# Substitutions at the interface of a nanobody with a DUF2493 domain-containing protein

The starting design is a nanobody modelled against a DUF2493 domain-containing protein from Pseudomonadota, with its CDR3 lying alongside the target's last strand. All structures and outcomes described here are computational predictions, untested by experiment.

Target sequence: MCARPVSERPFLRVLVTGSTTWDNPETIRRALSQLPPHSVIVTGDTPGADACAIAVATGLGLTVQRMKKNRADQRAFPGEAWRGLNERMLATGIDLVLAFHADYGQPGCARGTVHMVELAGKSGTEVRIFRT

Starting design: EVQLVESGGGLVQPGGSLRLSCAASGFTFSSYNKSWVRQAPGKGLEWIGRIFKSSPVDYNPSLKSLVTISRDNSKNTLYLQMNSLRAEDTATYYCARVGITVAGPSPLAEDYWGQGTTVTVSS

Backbone model:
Amino acid sequence: MCARPVSERPFLRVLVTGSTTWDNPETIRRALSQLPPHSVIVTGDTPGADACAIAVATGLGLTVQRMKKNRADQRAFPGEAWRGLNERMLATGIDLVLAFHADYGQPGCARGTVHMVELAGKSGTEVRIFRT
Amino acid sequence: EVQLVESGGGLVQPGGSLRLSCAASGFTFSSYNKSWVRQAPGKGLEWIGRIFKSSPVDYNPSLKSLVTISRDNSKNTLYLQMNSLRAEDTATYYCARVGITVAGPSPLAEDYWGQGTTVTVSS
């Protein structure tokens, strides 16, 4: 049989980013509970949205891939290693970015989240932003 | 300029099948998630499904047995295969590119839409 779809992958790779002060796990739970089984949650390792996502994802039985800033990030972005981490997380192959930040859209706020949204936009990666 | 052009609509008998196409231009087709959405006469939008750039498809559960979404990145074309069509499947069918959404009561993830192609299921 020719001309058929090559494959269907049954899971998504979903990047969670957001505020280091995000403390509402229910918003994250609603978003993650809609994902296909075996989906992988990619996060950084900071408090707030990352920590909430790890706890929620673990409780839902989803796989979590935690990533940390490294020396290459610091060399590429002196004083702003979080920029390098954002690039590396997105480069792992992300289907969907979920961003949790109450201050998104406020001038001068949410620098890490804004950076991730901009990177995702350049690569055509879907982003869903939650403020509450 | 981002463009999406649907084709393949028309009149089909109940129980029949139809494949719709969506020709895309003005963006890197393989990099974006894409959706099919339909609107029956006098009704709101009904989401059919979304193909993610890594190939998984997320379907509306009520339509999953009736439709298949696929794509050909070399032709910048998205497809919707529909089977076992019924009168209630009469609608205008749209393809759309998925972008950035701020969540709210009625968030729309689709940022660019085609003009639609009409499917009429009637004896």

Numbering is sequential along each chain and follows no antibody scheme. In CDR3, G99, T101 and A103 form backbone hydrogen bonds with target V127 and I129. CDR2 rests against target L12 and D95, while binder N33 and R50 engage target E126.

## 1. S31T and K53N

Binder S31 only grazes target S123, G124 and T125, while K53 hydrogen bonds to T125. Together, S31T and K53N reduce predicted engagement relative to the starting design, which is retained. No reliable pose emerges. Asparagine may lack the reach of lysine, but the two effects cannot be separated.

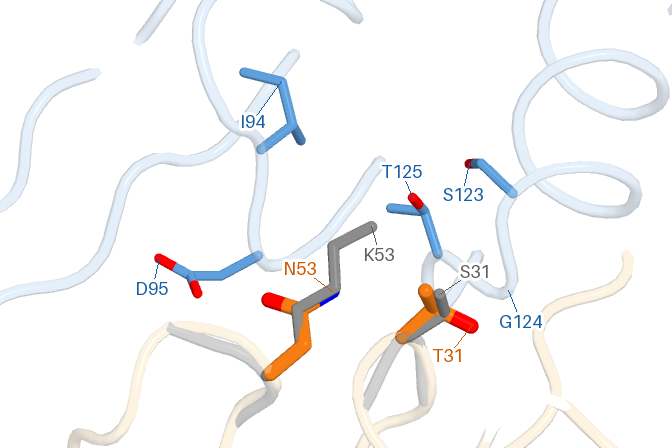
S31T and K53N on the earlier pose near target D95 and S123 to T125, with old side chains gray, new ones orange and target residues blue. These views use one predicted model apiece and draw its polar contacts as dashes; some don't hold up in repeat predictions, and the text doesn't count them.

## 2. I51L and A103E

Binder I51 has no persistent target contact, whereas A103 pairs with the backbone of target I129 and rests on F130. After I51L and A103E, the binder shows a large predicted gain in affinity, and both are carried forward. L51 stays out of contact, E103 keeps alanine's partners, and binder V102 now also meets target R131. Glutamate plausibly suits the positive charge of nearby target R128, although its contribution is not isolated.

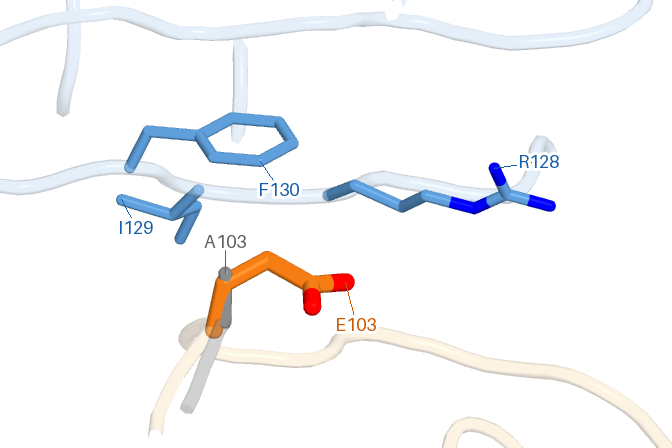
A103E beside target R128, I129 and F130.

## 3. N33M and G99N

Binder N33 hydrogen bonds to target E126 and the D95 backbone, and G99 pairs with target V127. If N33M and G99N are introduced, the computed verdict is severe impairment, and neither is kept. The binder cannot be placed with confidence. Methionine lacks asparagine's hydrogen-bonding amide, and a side chain at position 99 may crowd the paired backbones.

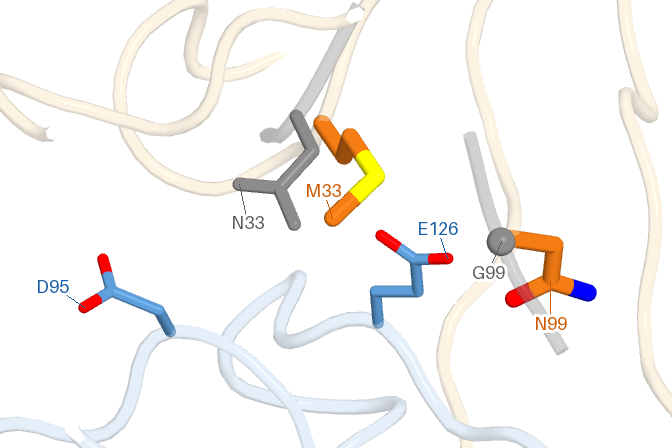
N33M and G99N on the earlier pose, near target D95 and E126.

## 4. S55L and I100V

Binder S55 makes no lasting contact, while I100 packs against target V117 and V127. With S55L and I100V, predicted engagement falls far below that of the best design so far. The pose is uncertain, but valine may underfill the space between the target's helix and strand, and L55 could add its own cost.

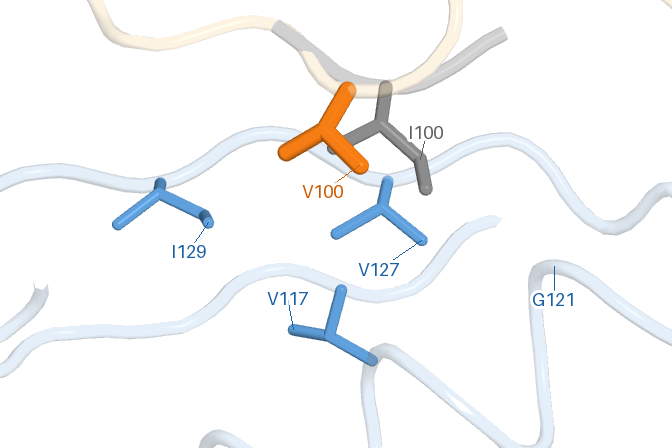
I100V among target V117, G121, V127 and I129.

## 5. S54N

Binder S54 hydrogen bonds to target D95 through both backbone and side chain. After S54N, the binder shows a large predicted loss of affinity. N54 still bonds to and packs against D95, and binder K53 gains packing on target T125, but the backbone bond disappears. The smaller serine probably lets the loop approach the aspartate more closely.

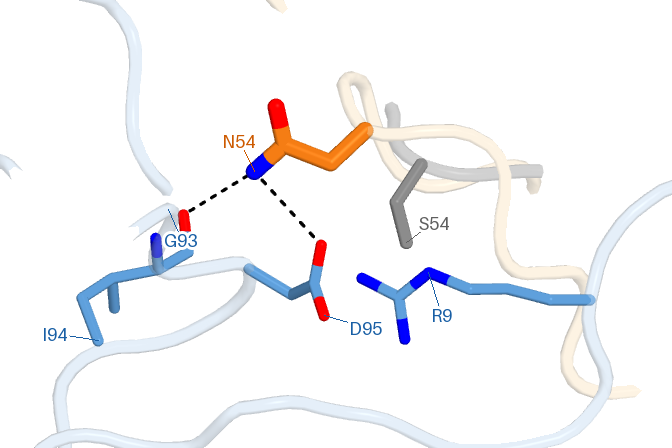
S54N near target R9, I94 and D95.

## 6. I100L

This variant replaces binder I100, which touches target V117 and V127, with its isomer leucine. The predicted verdict is severe impairment, so isoleucine stays. No dependable pose results. Since size and hydrophobicity hardly change, side-chain shape appears to matter here.

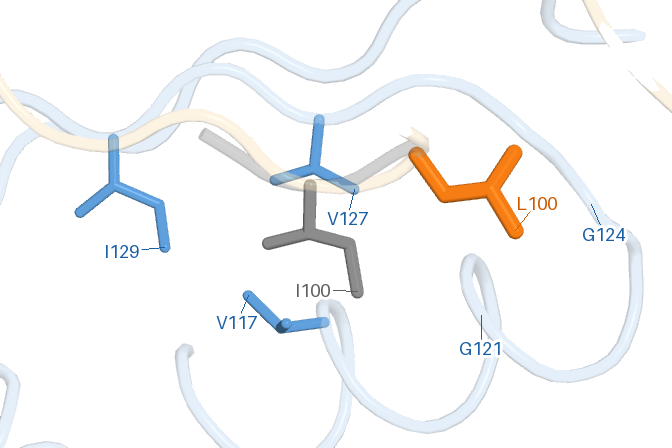
I100L beside target V117, V127 and I129.

## 7. F52Y

Binder F52 lies against target L12 and D95, and F52Y adds a hydroxyl to its ring. Modelled engagement is greatly reduced. Y52 keeps both partners, but binder R50 loses its packing on target E126, suggesting that the hydroxyl disturbs this neighbouring contact.

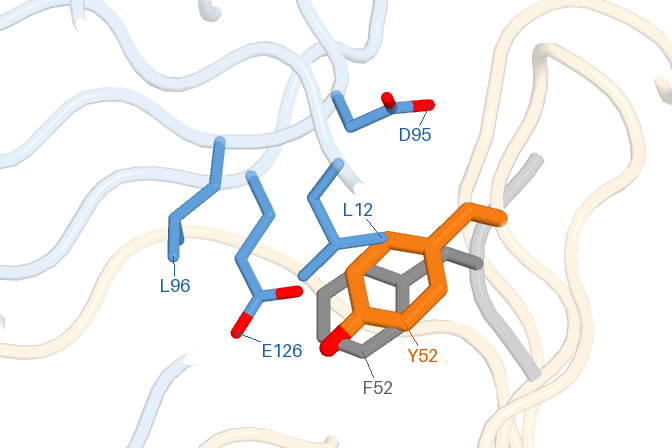
F52Y among target L12, D95, L96 and E126.

## 8. P56F and I100L

Binder P56 contacts target R9, F11 and L12, while I100 sits on V117 and V127. After P56F and I100L, the binder is expected to lose affinity, and neither is kept. F56 packs against target P10, L12 and P36. L100 trades its packing for a backbone bond to V127, and binder V102 loses target R131. The loss is milder than with I100L alone, so phenylalanine may partly compensate.

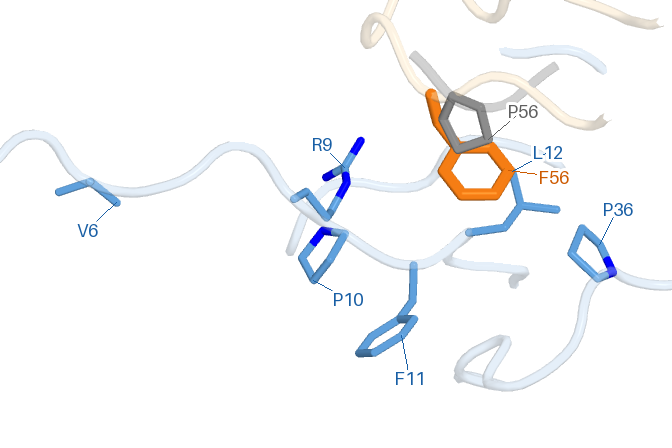
P56F near target R9 to L12 and P36.

## 9. F52S and V102Q

Binder F52 covers target L12 and D95, and V102 touches I129 and R131. If F52S and V102Q are introduced, predicted binding is badly impaired. No pose is well defined. Both substitutions replace a hydrophobic side chain with a polar one, and either could be responsible.

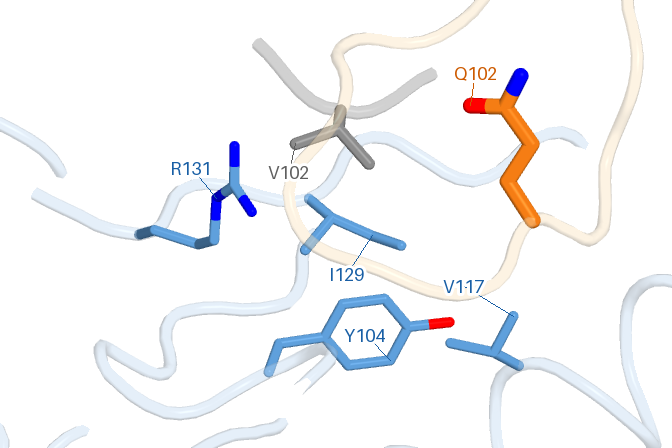
V102Q on the earlier pose, near target Y104, I129 and R131.

## 10. E103L

Binder E103 pairs with the backbone of target I129 and packs against F130. E103L sharply reduces predicted engagement and leaves the pose unresolved. Leucine could in principle make both contacts, so the lost negative charge near target R128 is a likely cause.

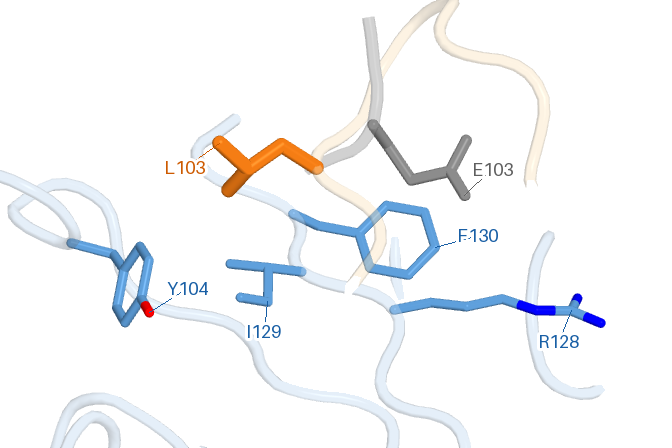
E103L beside target R128, I129 and F130.

## 11. V57I

Binder V57 has no consistent contact with the target. After V57I, computed affinity is lower than in the best design so far. I57 makes no consistent contact either, so the interface does not explain the loss.

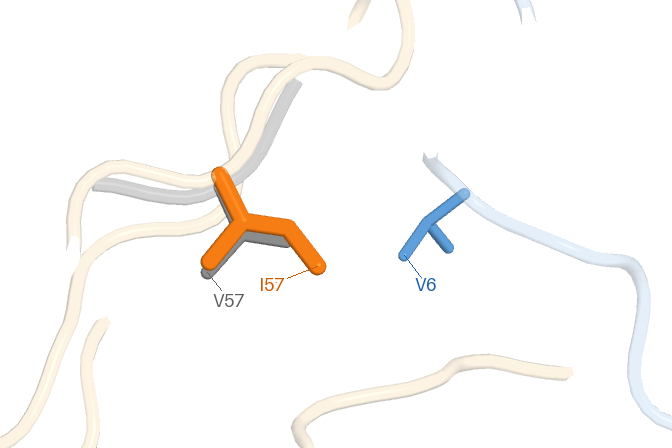
V57I with target V6.

## 12. F52Y and I100N

Binder F52 meets target L12 and D95, while I100 meets V117 and V127. With F52Y and I100N, the modelled verdict is severe impairment, without a reliable pose. F52Y is already unfavorable alone, and asparagine probably fits poorly against the valines.

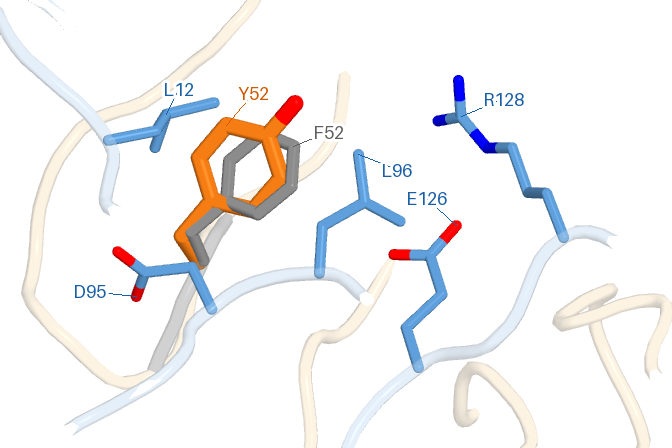
F52Y on the earlier pose, near target L12, D95 and E126.

## 13. R50K and I100T

Binder R50 packs against target E126 and forms a salt bridge with it, close to the like charge of target R128. Binder I100 contacts V117 and V127. R50K and I100T greatly reduce predicted engagement.

K50 keeps the salt bridge and the nearby like charge but loses the packing. T100 moves onto target G124, and backbone bonding to target V127 passes from G99 and T101 to T100 and V102, suggesting a slip in strand register. In CDR2, K53 gains a bond to target S123, while S54 loses its backbone bond to D95.

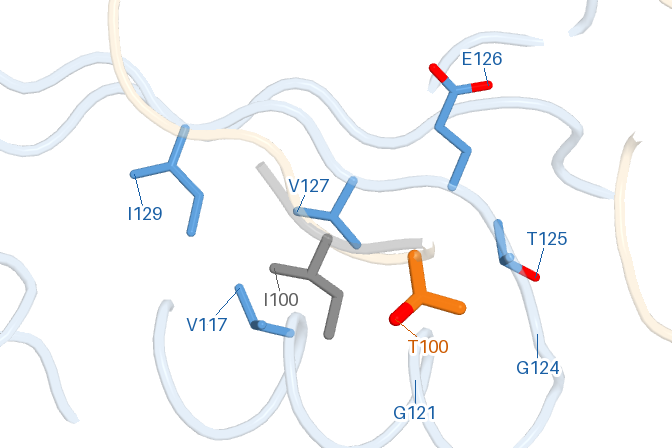
I100T near target V117, G124 and V127.

## 14. S31F and S55R

Binder S31 brushes target S123 to T125, and S55 has no regular partner. After S31F and S55R, the binder shows a large predicted loss of affinity, and its placement is uncertain. With little contact to lose, the added bulk of either residue is a possible cause.

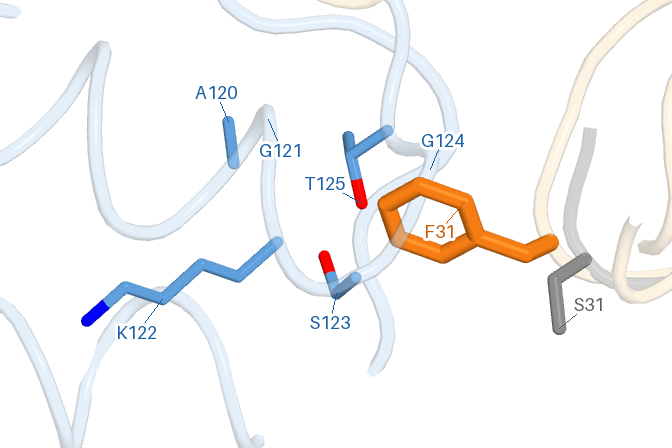
S31F on the earlier pose, beside target A120 to T125.

## 15. S54G and E103R

Binder S54 bonds to target D95, while E103 engages I129 and F130. If S54G and E103R are introduced, computed binding is heavily impaired, and variant 2 remains the best design so far. No trustworthy pose is obtained. Glycine removes the bonding hydroxyl, and arginine may repel target R128.

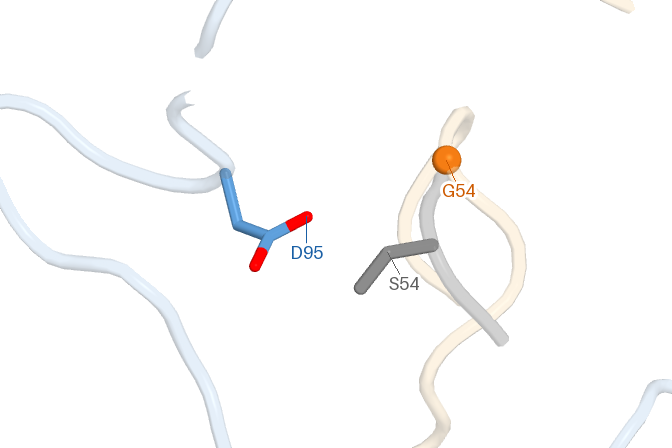
S54G beside target D95.

## 16. P105S

Binder P105, in CDR3, makes no sustained target contact. P105S improves predicted engagement and is carried forward. S105 hydrogen bonds to target R131, which probably explains the gain, although removing proline may also relax the loop.

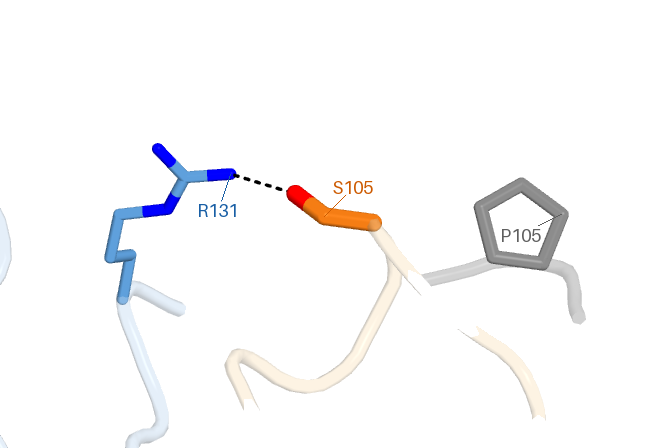
P105S near target R131, with the old binder laid onto the new pose.

## 17. L51I and P56V

Binder L51 has no stable contact, and P56 now rests on target P10 and L12. After L51I and P56V, the binder shows a predicted gain in affinity, and both are kept. The restored I51 remains out of contact, V56 packs against P10, F11 and L12, and binder K53 gains packing on target I94. Valine may fit this hydrophobic patch better, though a contribution from I51 cannot be excluded.

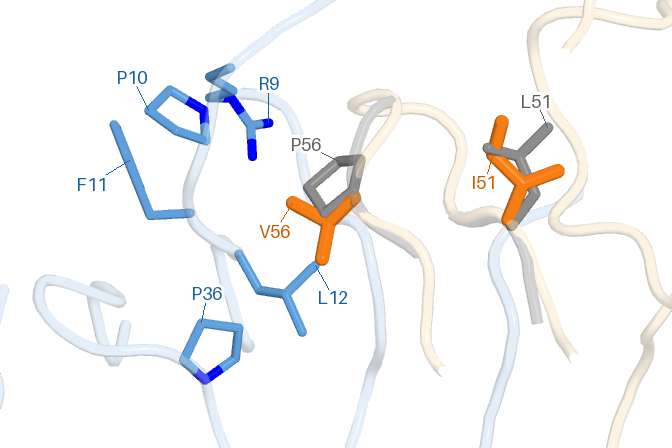
P56V and L51I with target R9 to L12 and P36.

## 18. Y32M and S105Q

Binder Y32 lies on target G124, and S105 bonds to target R131. With Y32M and S105Q, the predicted verdict is severe impairment, and neither is kept. M32 still covers G124, but Q105 hardly touches R131. Binder K53 loses its packing on target I94, and R50 comes near the like-charged target R128. The lost hydrogen bond may contribute, as may the missing aromatic ring.

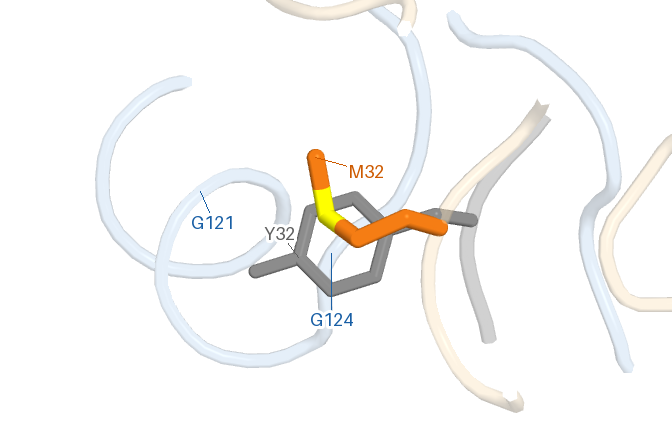
Y32M near target G121 and G124.

## The final design and the target's preferences

Variant 17 is the best design overall. It carries P56V, A103E and P105S, and is predicted to bind far better than the starting design.

Final design: EVQLVESGGGLVQPGGSLRLSCAASGFTFSSYNKSWVRQAPGKGLEWIGRIFKSSVVDYNPSLKSLVTISRDNSKNTLYLQMNSLRAEDTATYYCARVGITVEGSSPLAEDYWGQGTTVTVSS

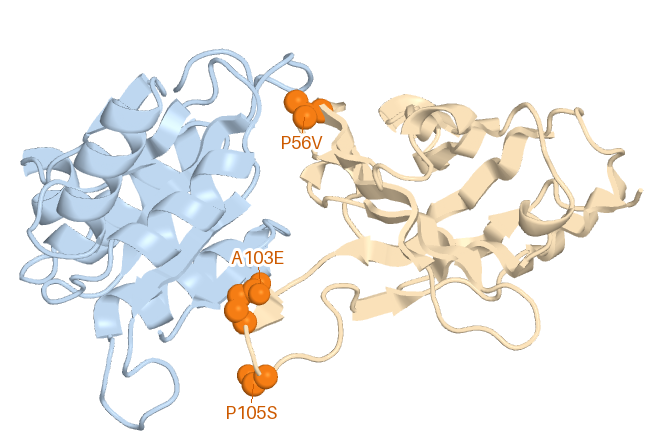
The final complex, with the target pale blue, the binder pale orange and side chains that differ from the start as orange spheres.

The predictions favor a CDR3 whose backbone pairs with target V127 and I129, with glycine at 99, isoleucine at 100 against target V117 and V127, and valine at 102. They also favor polar partners for the target's arginines: glutamate at 103, which forms a salt bridge with R128 in the confidently modelled final interface, and serine at 105 for R131.

Elsewhere, the preferred binder has phenylalanine at 52 against target L12, serine at 54 bonding to D95, and valine at 56 on the patch from P10 to L12. Binder N33 and R50 hold target E126, and K53 reaches I94 and T125. The support for positions 33, 50, 53, 56, 99 and 102 comes only from paired substitutions.

The predictions argue against leucine, and probably positive charge, at 103. They also caution against seemingly conservative substitutions in closely fitted positions, since F52Y, S54N and I100L each carry a large predicted cost alone.